# Reshaping a Helical Minibinder for a DUF3990 Domain

## The target and its site

The target is a DUF3990 domain-containing protein from Bacillaceae, and the chain used here may be one domain of a longer protein. The binder is a minibinder of 63 residues. Every structure and every verdict below is computed by a predictive model; nothing has been measured at the bench.

Target sequence: MPTFVGYHGTKRSDARRIEQTNFVISPKIGWLGKGAYFFEENSILAESWAHYKYGTSIEVLETVLEVPQDKIFDVSHPYSNDTRDFYEARDELIEIMVENGIDLEEEKSQLEGKVLDFICNKRGILLVRAYTYTYQENDRKDNRRLFSRFSNGIELCAKHNGIIKKKQILTSKTG

Starting binder sequence: MSEETSKFIQKIKKAAKKNGDIDQEFMEKMLKKVKKFAKKHGKSSKEAYQLFKLVFFLVTDDD

This is the structural model for those sequences.
Amino acid sequence: MPTFVGYHGTKRSDARRIEQTNFVISPKIGWLGKGAYFFEENSILAESWAHYKYGTSIEVLETVLEVPQDKIFDVSHPYSNDTRDFYEARDELIEIMVENGIDLEEEKSQLEGKVLDFICNKRGILLVRAYTYTYQENDRKDNRRLFSRFSNGIELCAKHNGIIKKKQILTSKTG
Amino acid sequence: MSEETSKFIQKIKKAAKKNGDIDQEFMEKMLKKVKKFAKKHGKSSKEAYQLFKLVFFLVTDDD
């Protein structure tokens, strides 16, 4: 069974609550759909993101996710069957929206997350995996917003909290 | 989009909010309702499934 190590950075109070209970599957439609979001293997990205979003009073949760291979939807590889299925569904939805007079400009921010959620609900997918570029501190230098077309991380979107087998707040060993 | 289709979508959207979540059970019920609506309006099976995707997209919301 595939196993993933995921890192989730958030406010200290929220991190403590999650450690004692469990993640809540967010109703917010993120770029990989509804779910709990993690940075795969990279606690520093999670920490950096949480600091940027919440300031200094944050924690990073280390989690272990266990997911059957056939319940993973992985769009990291451009030529995989999963990526092909994603774009096919996306193209069909765009055509249907245009035919029905739906304003794509108003829907574009949630389009891909909703396409992924449709696929996940249809196929019983429990985890979506994708390469990403996470905004870095140096990207903000000189009051600018730089970024790269090359990936610097991998994001996981857990569709069900039952796949999160372990969770603990990292005790910072500042190096 | 026809007025009849828009009213159908609003009905499903209200049901989705009452259910609180669009889980697989709700998806199956929604597909059945969409197929019935599509058949009533002379749509093919392919058109019915396309409508199902559209209905899902439009009724899926973040709170």

The site on the target is mostly helical. Leu93, Ile96, Met97, Leu111 and Phe118 offer greasy surface, while Glu92, Glu107, Lys114, Asp117 and Lys122 supply charge around it. Loop residues, among them Lys28, Lys34 and Ile102, complete the site.

The starting binder meets this surface mainly with its third helix. Binder Phe57 packs against target Leu93, Met97, Glu107, Leu111 and Lys114, and binder Leu54 sits against Ile96 and Asn100. Binder Lys53 forms a salt bridge with Glu92. After the helix, a short loop from Thr60 to Asp62 reaches Lys34, Lys114, Gln110 and Lys28. Each variant below is compared with the template, meaning the best design so far.

## p.Lys53Arg/p.Leu54Phe

Two neighbors on the binder's third helix change together. Lys53 pairs with target Glu92 and packs on Phe118; arginine keeps the positive charge. Leu54 packs on Ile96 and Asn100, and phenylalanine puts a larger, aromatic group there.

The variant is a much poorer predicted binder, so the template stays. The model finds no dependable placement for either new side chain. The extra bulk at position 54 may fit badly, but the pair cannot be separated.

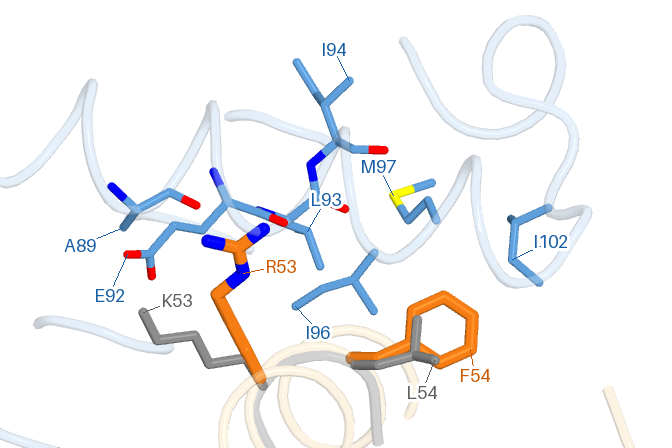
p.Lys53Arg/p.Leu54Phe laid onto the template's pose, with the old side chains gray, the new ones orange and target residues including Glu92, Leu93 and Ile96 blue. Here and below, any dashes link polar atoms that lie close in one sampled model; the text follows the consensus of the predictions, so the two can differ.

## p.Leu54Asn/p.Leu58Ile

Leu54 is changed again, this time to polar asparagine. One turn further along the helix, Leu58, which packs on target Ile102, becomes isoleucine, a side chain of the same size but different shape.

This double variant is a far poorer predicted binder, and the template is kept. Its contacts cannot be read with confidence. A plausible reason is that asparagine gives Ile96 a polar partner in place of a greasy one, though the isoleucine may contribute.

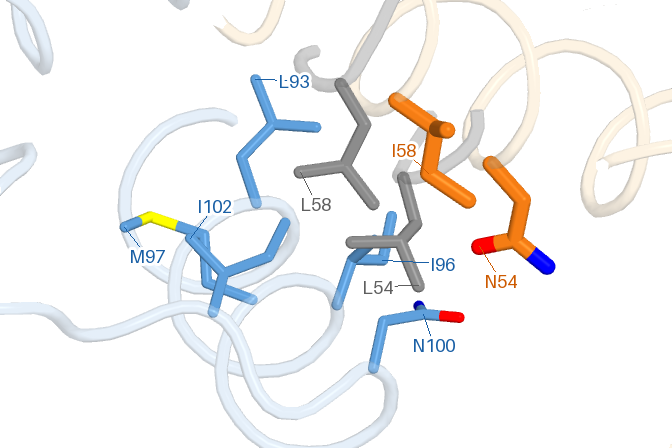
p.Leu54Asn/p.Leu58Ile, drawn with target residues including Ile96, Asn100 and Ile102.

## p.Phe57Trp

Phe57 has the broadest set of contacts in the binder: it packs on target Leu93, Met97, Glu107, Leu111 and Lys114, and its backbone hydrogen-bonds to Lys114. The mutation substitutes tryptophan, which is larger, still aromatic, and able to form a hydrogen bond through its ring.

The variant is an equivalent predicted binder, and the template does not change. Trp57 keeps every one of those contacts and adds a hydrogen bond to Glu107. Binder Gln24 and Met27 also gain contacts with Lys122. The likely lesson is that a large aromatic group satisfies this position, with the added polar contact bringing no clear predicted benefit.

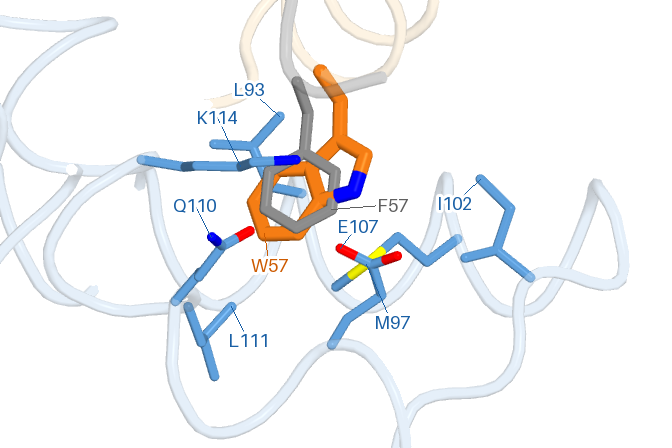
p.Phe57Trp, drawn with target residues including Leu93, Met97, Glu107 and Lys114.

## p.Phe57Ala

The same phenylalanine is now cut back to alanine, which leaves only a methyl group to face Leu93, Met97, Glu107, Leu111 and Lys114.

This variant is a poorer predicted binder, and the template stands. The model no longer places residue 57 reliably. Alanine is probably too small to cover the greasy surface that the aromatic ring covered.

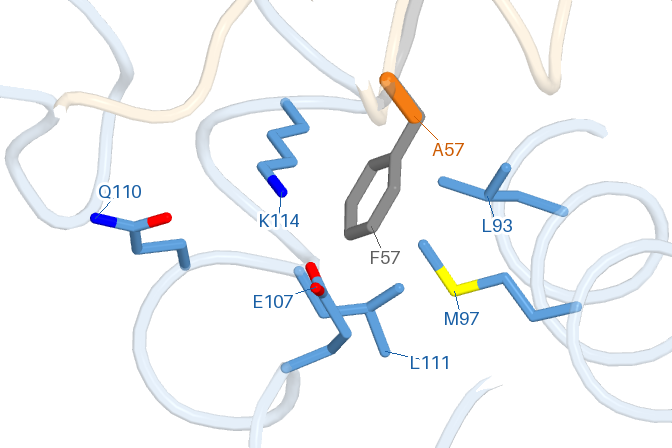
p.Phe57Ala, drawn with target residues including Leu93, Met97, Leu111 and Lys114.

## p.Leu54Lys

Here Leu54 changes alone. Its greasy side chain, which packs on target Ile96 and Asn100, gives way to a long, positively charged lysine.

The result is a much poorer predicted binder, and the template remains. No trustworthy contacts can be read for Lys54. Because this is a single mutation, the loss belongs to it: a charged group is likely a bad match for Ile96.

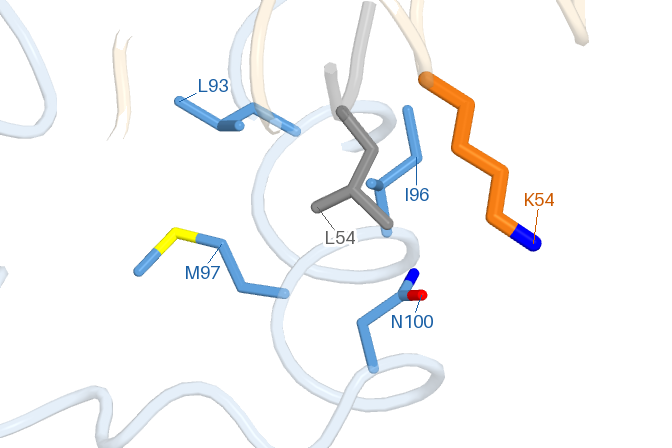
p.Leu54Lys, drawn with target residues Leu93, Ile96, Met97 and Asn100.

## p.Thr60Asn

Thr60 lies in the loop after the third helix. It packs on target Lys114, and its backbone hydrogen-bonds to the same residue. Asparagine replaces its small hydroxyl-bearing side chain with an amide.

The variant is a far better predicted binder and becomes the new template. Asn60 gives up the contacts with Lys114 and instead hydrogen-bonds to Lys34 and Asp117. The amide's ability to pair with both a positive and a negative residue probably helps.

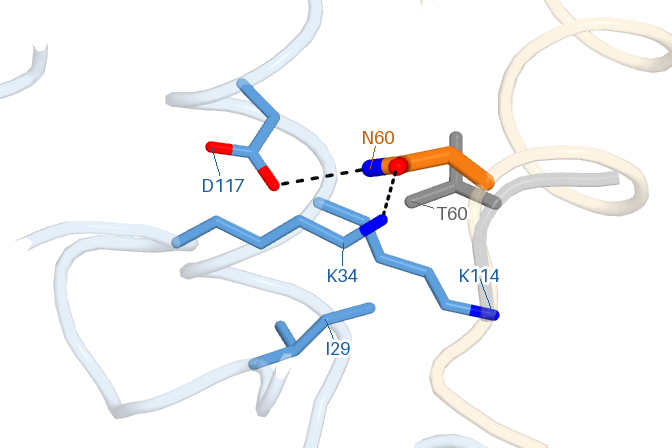
p.Thr60Asn, drawn with target residues Ile29, Lys34, Lys114 and Asp117.

## p.Leu54Phe/p.Phe56Ile

With Asn60 in place, two more helix residues change. Leu54, on Ile96 and Asn100, becomes phenylalanine; Phe56, which packs on target Asp117, Phe118 and Asn121, becomes isoleucine and so loses its aromatic ring.

The pair makes a far poorer predicted binder, and the template holds. Neither new residue is placed with any certainty. Swapping ring for branched chain at one site and the reverse at the other may upset the fit, but the two effects cannot be told apart.

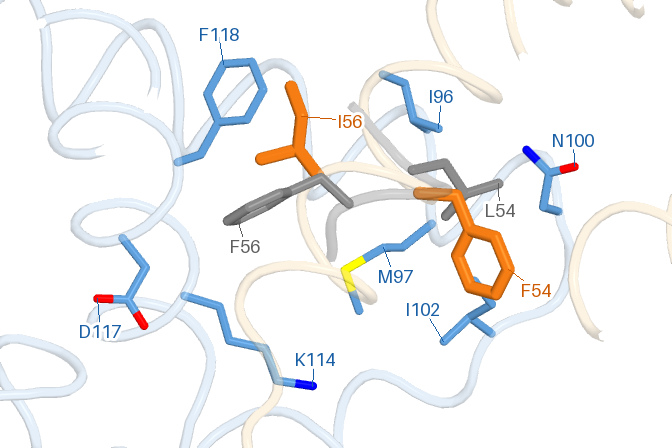
p.Leu54Phe/p.Phe56Ile laid onto the template's pose, drawn with target residues including Ile96, Asn100, Asp117 and Phe118.

## p.Leu54Ile/p.Phe57Tyr

This pair is conservative. Leu54 becomes isoleucine, its isomer, and Phe57 becomes tyrosine, which keeps the aromatic ring and adds a hydroxyl.

Even so, the variant is a much poorer predicted binder, and the template is retained. Ile54 packs on Ile96, Met97 and Ile102, no longer on Asn100. Tyr57 keeps all the contacts of Phe57 and gains a hydrogen bond to Glu107. These contacts do not explain so large a loss.

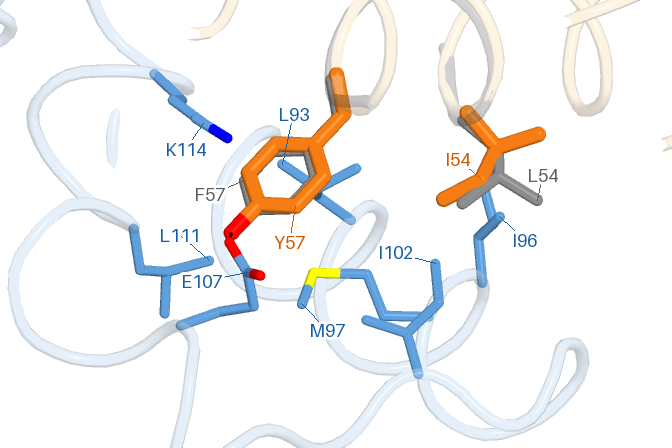
p.Leu54Ile/p.Phe57Tyr, drawn with target residues including Ile96, Ile102, Glu107 and Lys114.

## p.Leu58Phe/p.Asp63Asn

Leu58, near the end of the third helix, packs on target Ile102 and is changed to the larger, aromatic phenylalanine. Asp63, the binder's last residue, has no steady contact with the target; asparagine removes its negative side-chain charge.

This variant is a better predicted binder and becomes the template. Phe58 still packs on Ile102, Asn63 still has no steady contact, and Asp62 loses its packing on Ile29. Greater greasy surface against Ile102 is a reasonable explanation, but the mutations were made together and the share of each is unknown.

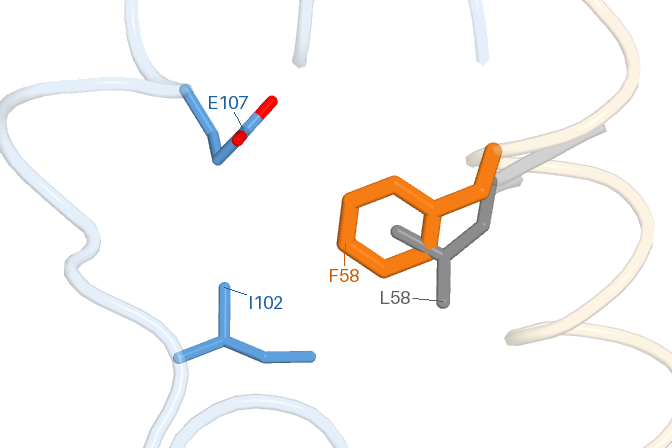
p.Leu58Phe, from the variant p.Leu58Phe/p.Asp63Asn, drawn with target residues Ile102 and Glu107.

## p.Phe57Leu

Phe57 is tested once more, against leucine: greasy like phenylalanine, but smaller and without a ring.

The variant is a poorer predicted binder, so the template carries on. Leu57 still packs on Leu93, Met97 and Lys114 but loses Glu107, Leu111 and the backbone hydrogen bond to Lys114. Contacts elsewhere shift both ways; for instance, Met1 loses a backbone hydrogen bond with Asn100, while Lys53 gains packing on Leu93. Leucine probably fills too little of the space that the ring occupied.

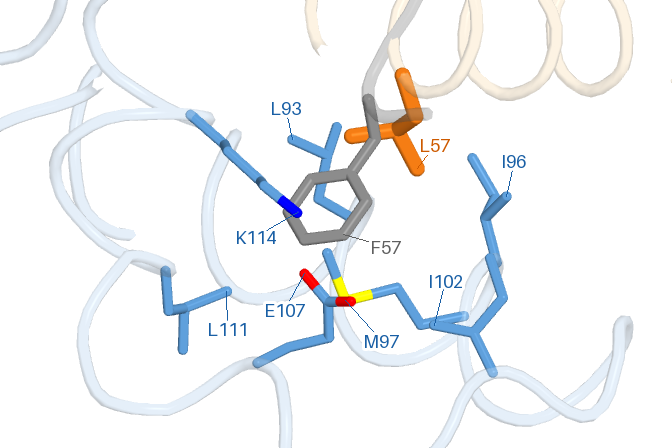
p.Phe57Leu, drawn with target residues including Leu93, Met97, Glu107, Leu111 and Lys114.

## p.Tyr49Phe/p.Asn60Phe

Tyr49, on the third helix, makes only slight contact with target Phe118 and Lys122, and phenylalanine removes its hydroxyl. Asn60, which hydrogen-bonds to Lys34 and Asp117, also becomes phenylalanine.

Together they give a far poorer predicted binder, and the template stays. The new contacts are not resolved. Phenylalanine's side chain cannot hydrogen-bond to Lys34 or Asp117 as asparagine's does, a likely cost, although the change at Tyr49 may share the blame.

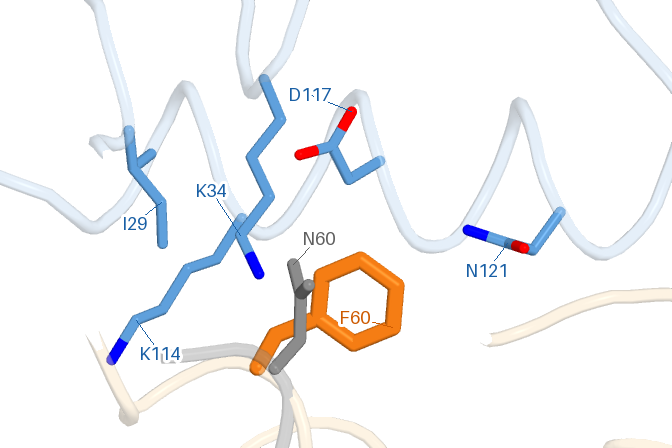
p.Asn60Phe, from the variant p.Tyr49Phe/p.Asn60Phe, drawn with target residues including Lys34, Lys114 and Asp117.

## p.Lys53Arg/p.Phe57Asp

Lys53, paired with target Glu92 and packed on Phe118, becomes arginine. Phe57, with its wide greasy footprint, becomes aspartate, which is small and negatively charged.

The variant is a much poorer predicted binder, and the template is unchanged. No reliable contacts emerge for either residue. A negative charge facing Leu93, Met97 and Leu111 is the more obvious mismatch, but the mutations are not isolated.

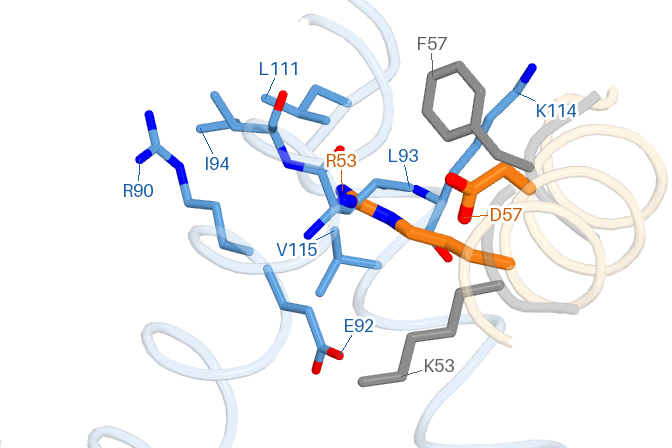
p.Lys53Arg/p.Phe57Asp laid onto the template's pose, drawn with target residues including Glu92, Leu93, Leu111 and Lys114.

## p.Lys53Leu

Lys53 now changes alone, to leucine. The mutation gives up the salt bridge with target Glu92 in exchange for a greasy side chain.

The variant is a far better predicted binder and becomes the template. Leu53 packs on Ala89, Glu92, Leu93 and Phe118. Nearby, Tyr49 and Gln50 gain contacts with Glu92, while Leu54 loses its packing on Asn100 and Ile102. The likely reason is that leucine suits the greasy surface of Ala89, Leu93 and Phe118 better than a charged side chain does.

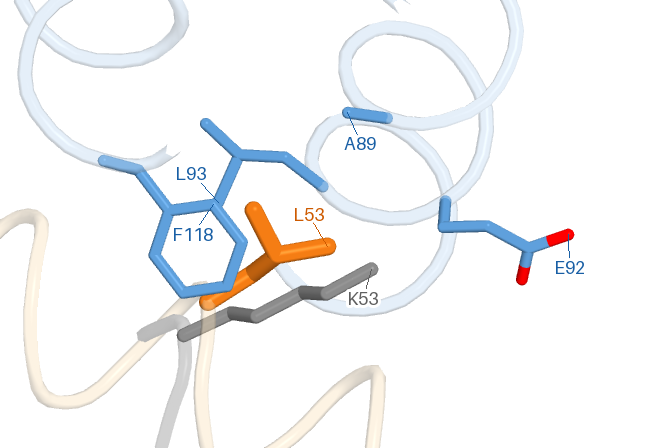
p.Lys53Leu, drawn with target residues Ala89, Glu92, Leu93 and Phe118.

## p.Met1Gln

Met1, in the loop at the start of the binder, packs on target Asn100 and shares a backbone-to-backbone hydrogen bond with it. Glutamine is of similar length but polar.

This variant is a much poorer predicted binder, and the template remains. Gln1 has no steady contact with the target, and Gln24 loses its hydrogen bond to the backbone of Lys122, though Leu54 regains packing on Ile102. Losing the Asn100 contacts probably matters, but they seem modest beside so large a drop.

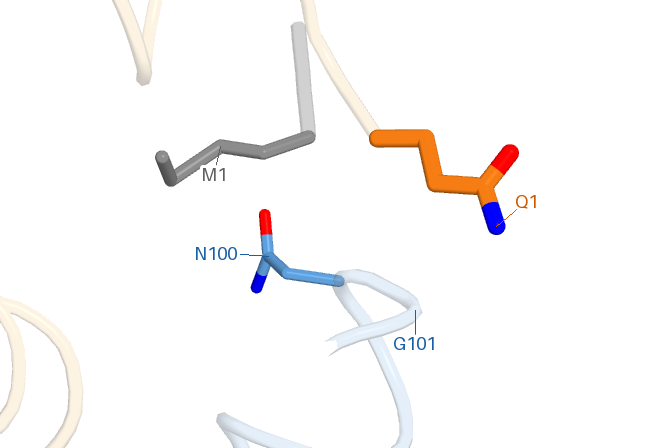
p.Met1Gln, drawn with target residues Asn100 and Gly101.

## p.Phe57Tyr

Tyrosine returns at position 57, this time as the only mutation. Phe57 still packs on Leu93, Met97, Glu107, Leu111 and Lys114.

The variant is an equivalent predicted binder, and the template is not replaced. Tyr57 keeps all of those contacts and the backbone hydrogen bond to Lys114, and its side chain hydrogen-bonds to Glu107, including that residue's backbone. The retained aromatic ring probably accounts for the even result. The earlier loss with Ile54 therefore may not lie with tyrosine, although the template has changed since.

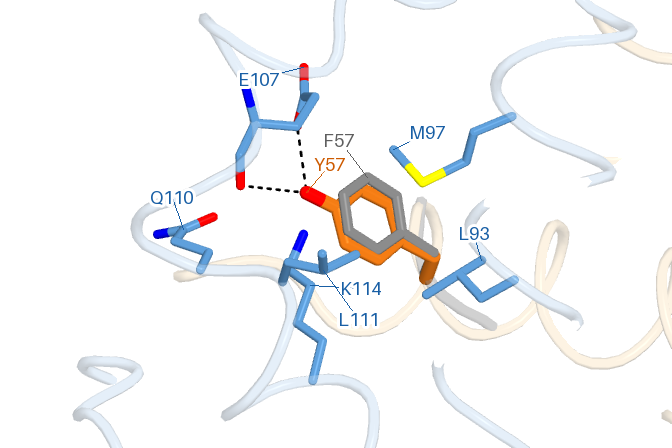
p.Phe57Tyr, drawn with target residues including Leu93, Met97, Glu107 and Lys114.

## p.Phe58Glu

Phe58, which packs on target Ile102, is replaced by glutamate, exchanging an aromatic ring for a negative charge.

The outcome is a poorer predicted binder, and the template stays in place. Glu58 has only faint contact with Ile102. Asp62 loses its packing on Lys28, while the backbone of Asn60 gains a hydrogen bond to Lys114. A charged side chain is likely a weak partner for greasy Ile102.

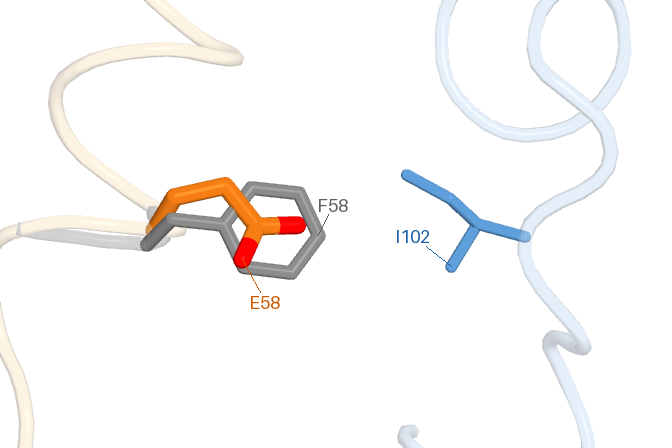
p.Phe58Glu, drawn with target residue Ile102.

## p.Leu53Arg

Leu53 packs on Ala89, Glu92, Leu93 and Phe118. Arginine restores a positive charge at this position, on a longer side chain.

The variant is a poorer predicted binder, and the template is kept. Yet Arg53 looks busy: it forms a salt bridge with Glu92, hydrogen-bonds to the backbone of Ala89, and packs on Ala89, Leu93, Ile96 and Phe118. Meanwhile Ile22, Gln24 and Met27 lose contacts with Asn121 and Lys122. The cost of burying charge against greasy residues may outweigh the salt bridge, though the contacts alone do not settle it.

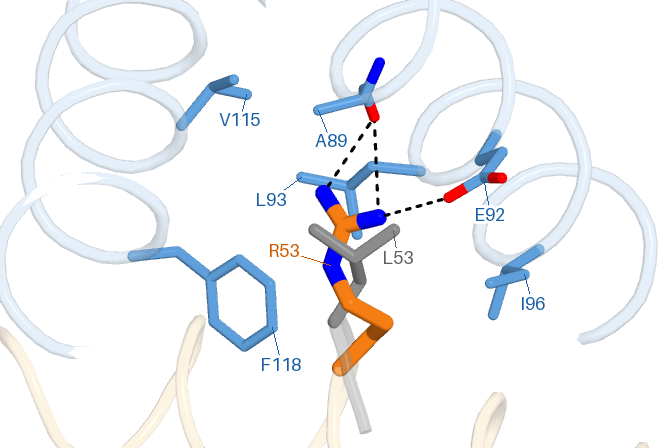
p.Leu53Arg, drawn with target residues including Ala89, Glu92, Leu93 and Phe118.

## p.Leu53Asn/p.Phe56His

Leu53 becomes asparagine, shorter and polar. Phe56, packed on target Asp117, Phe118 and Asn121, becomes histidine, a smaller and more polar ring.

The double variant is a poorer predicted binder, and the template holds. Asn53 keeps its packing on Leu93 and Phe118 and hydrogen-bonds to the backbone of Ala89, but no longer packs on Ala89 or Glu92. His56 still packs on Asp117 and Phe118 and hydrogen-bonds to Asn121. Less greasy surface is a probable cause, with the two shares unresolved.

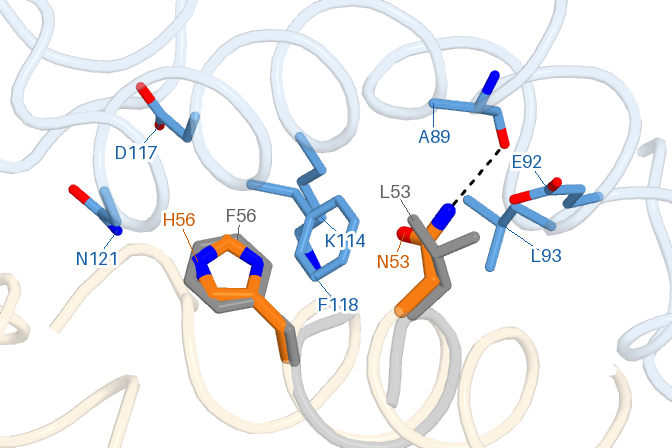
p.Leu53Asn/p.Phe56His, drawn with target residues including Ala89, Leu93, Phe118 and Asn121.

## p.Leu54Tyr/p.Asp62Thr

Leu54, now packed on Ile96 alone, becomes the bulky aromatic tyrosine. In the loop, Asp62 packs on target Lys28 and Ile29 and hydrogen-bonds to Gln110; threonine removes its charge.

The variant is a far poorer predicted binder, and the template stands. The model gives no firm position for either new side chain. Tyrosine's bulk and the loss of aspartate's charge near Lys28 are both possible causes, and nothing here separates them.

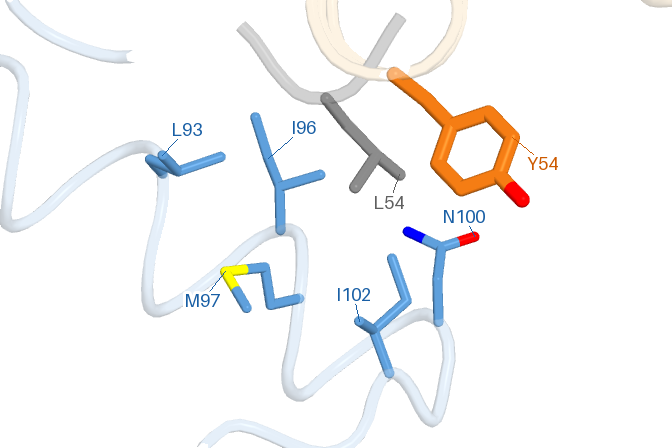
p.Leu54Tyr, from the variant p.Leu54Tyr/p.Asp62Thr, drawn with target residues including Ile96, Met97, Asn100 and Ile102.

## The final design

The best design is the template set by p.Lys53Leu. It carries p.Lys53Leu, p.Leu58Phe, p.Thr60Asn and p.Asp63Asn, and is a far better predicted binder than the starting design.

Final binder sequence: MSEETSKFIQKIKKAAKKNGDIDQEFMEKMLKKVKKFAKKHGKSSKEAYQLFLLVFFFVNDDN

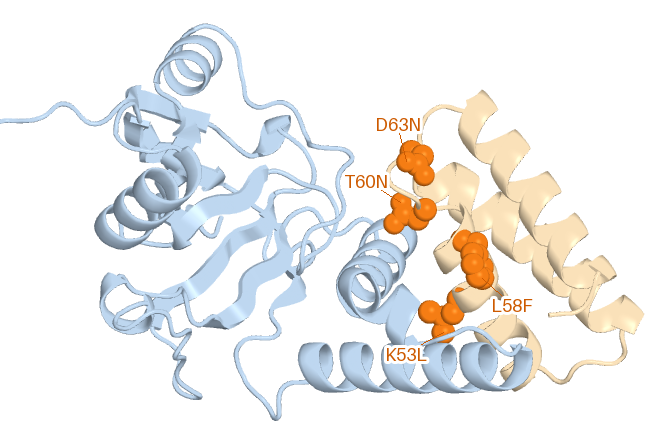
The whole final complex, with the target pale blue, the binder pale orange and the side chains that differ from the start shown as orange spheres.

## What this target wants from a binder

The predictions favor a third helix that presents a greasy face to the target. Position 57 is the clearest case: it wants a large aromatic side chain against Leu93, Met97 and Leu111. Phenylalanine, tryptophan and tyrosine are predicted to serve equally, while leucine and alanine fall short.

Position 53 favors leucine against Ala89, Leu93 and Phe118. Arginine there is predicted to be poorer even with its salt bridge to Glu92, so an added charge pair is no guarantee of a gain. In the final model, binder Lys46 forms a salt bridge with Glu92 instead.

Position 54 favors leucine. Lysine alone is strongly disfavored, and every variant carrying asparagine, phenylalanine, isoleucine or tyrosine there also fell far behind, though always with a second mutation. Position 58 favors phenylalanine over glutamate beside Ile102; its advantage over leucine was seen only together with p.Asp63Asn. Phe56 is best left alone, since isoleucine and histidine both appeared in poorer pairs.

The flanking loops call for different chemistry. Asparagine at position 60 suits Lys34 and Asp117, and Met1 is worth keeping near Asn100. Asp62, which contacts Lys28 and Gln110, is a sensible residue to retain, although its replacement was tested only alongside a change at Leu54. Above all, the predictions advise against putting charge on the greasy face of the helix or trimming the aromatic ring at position 57.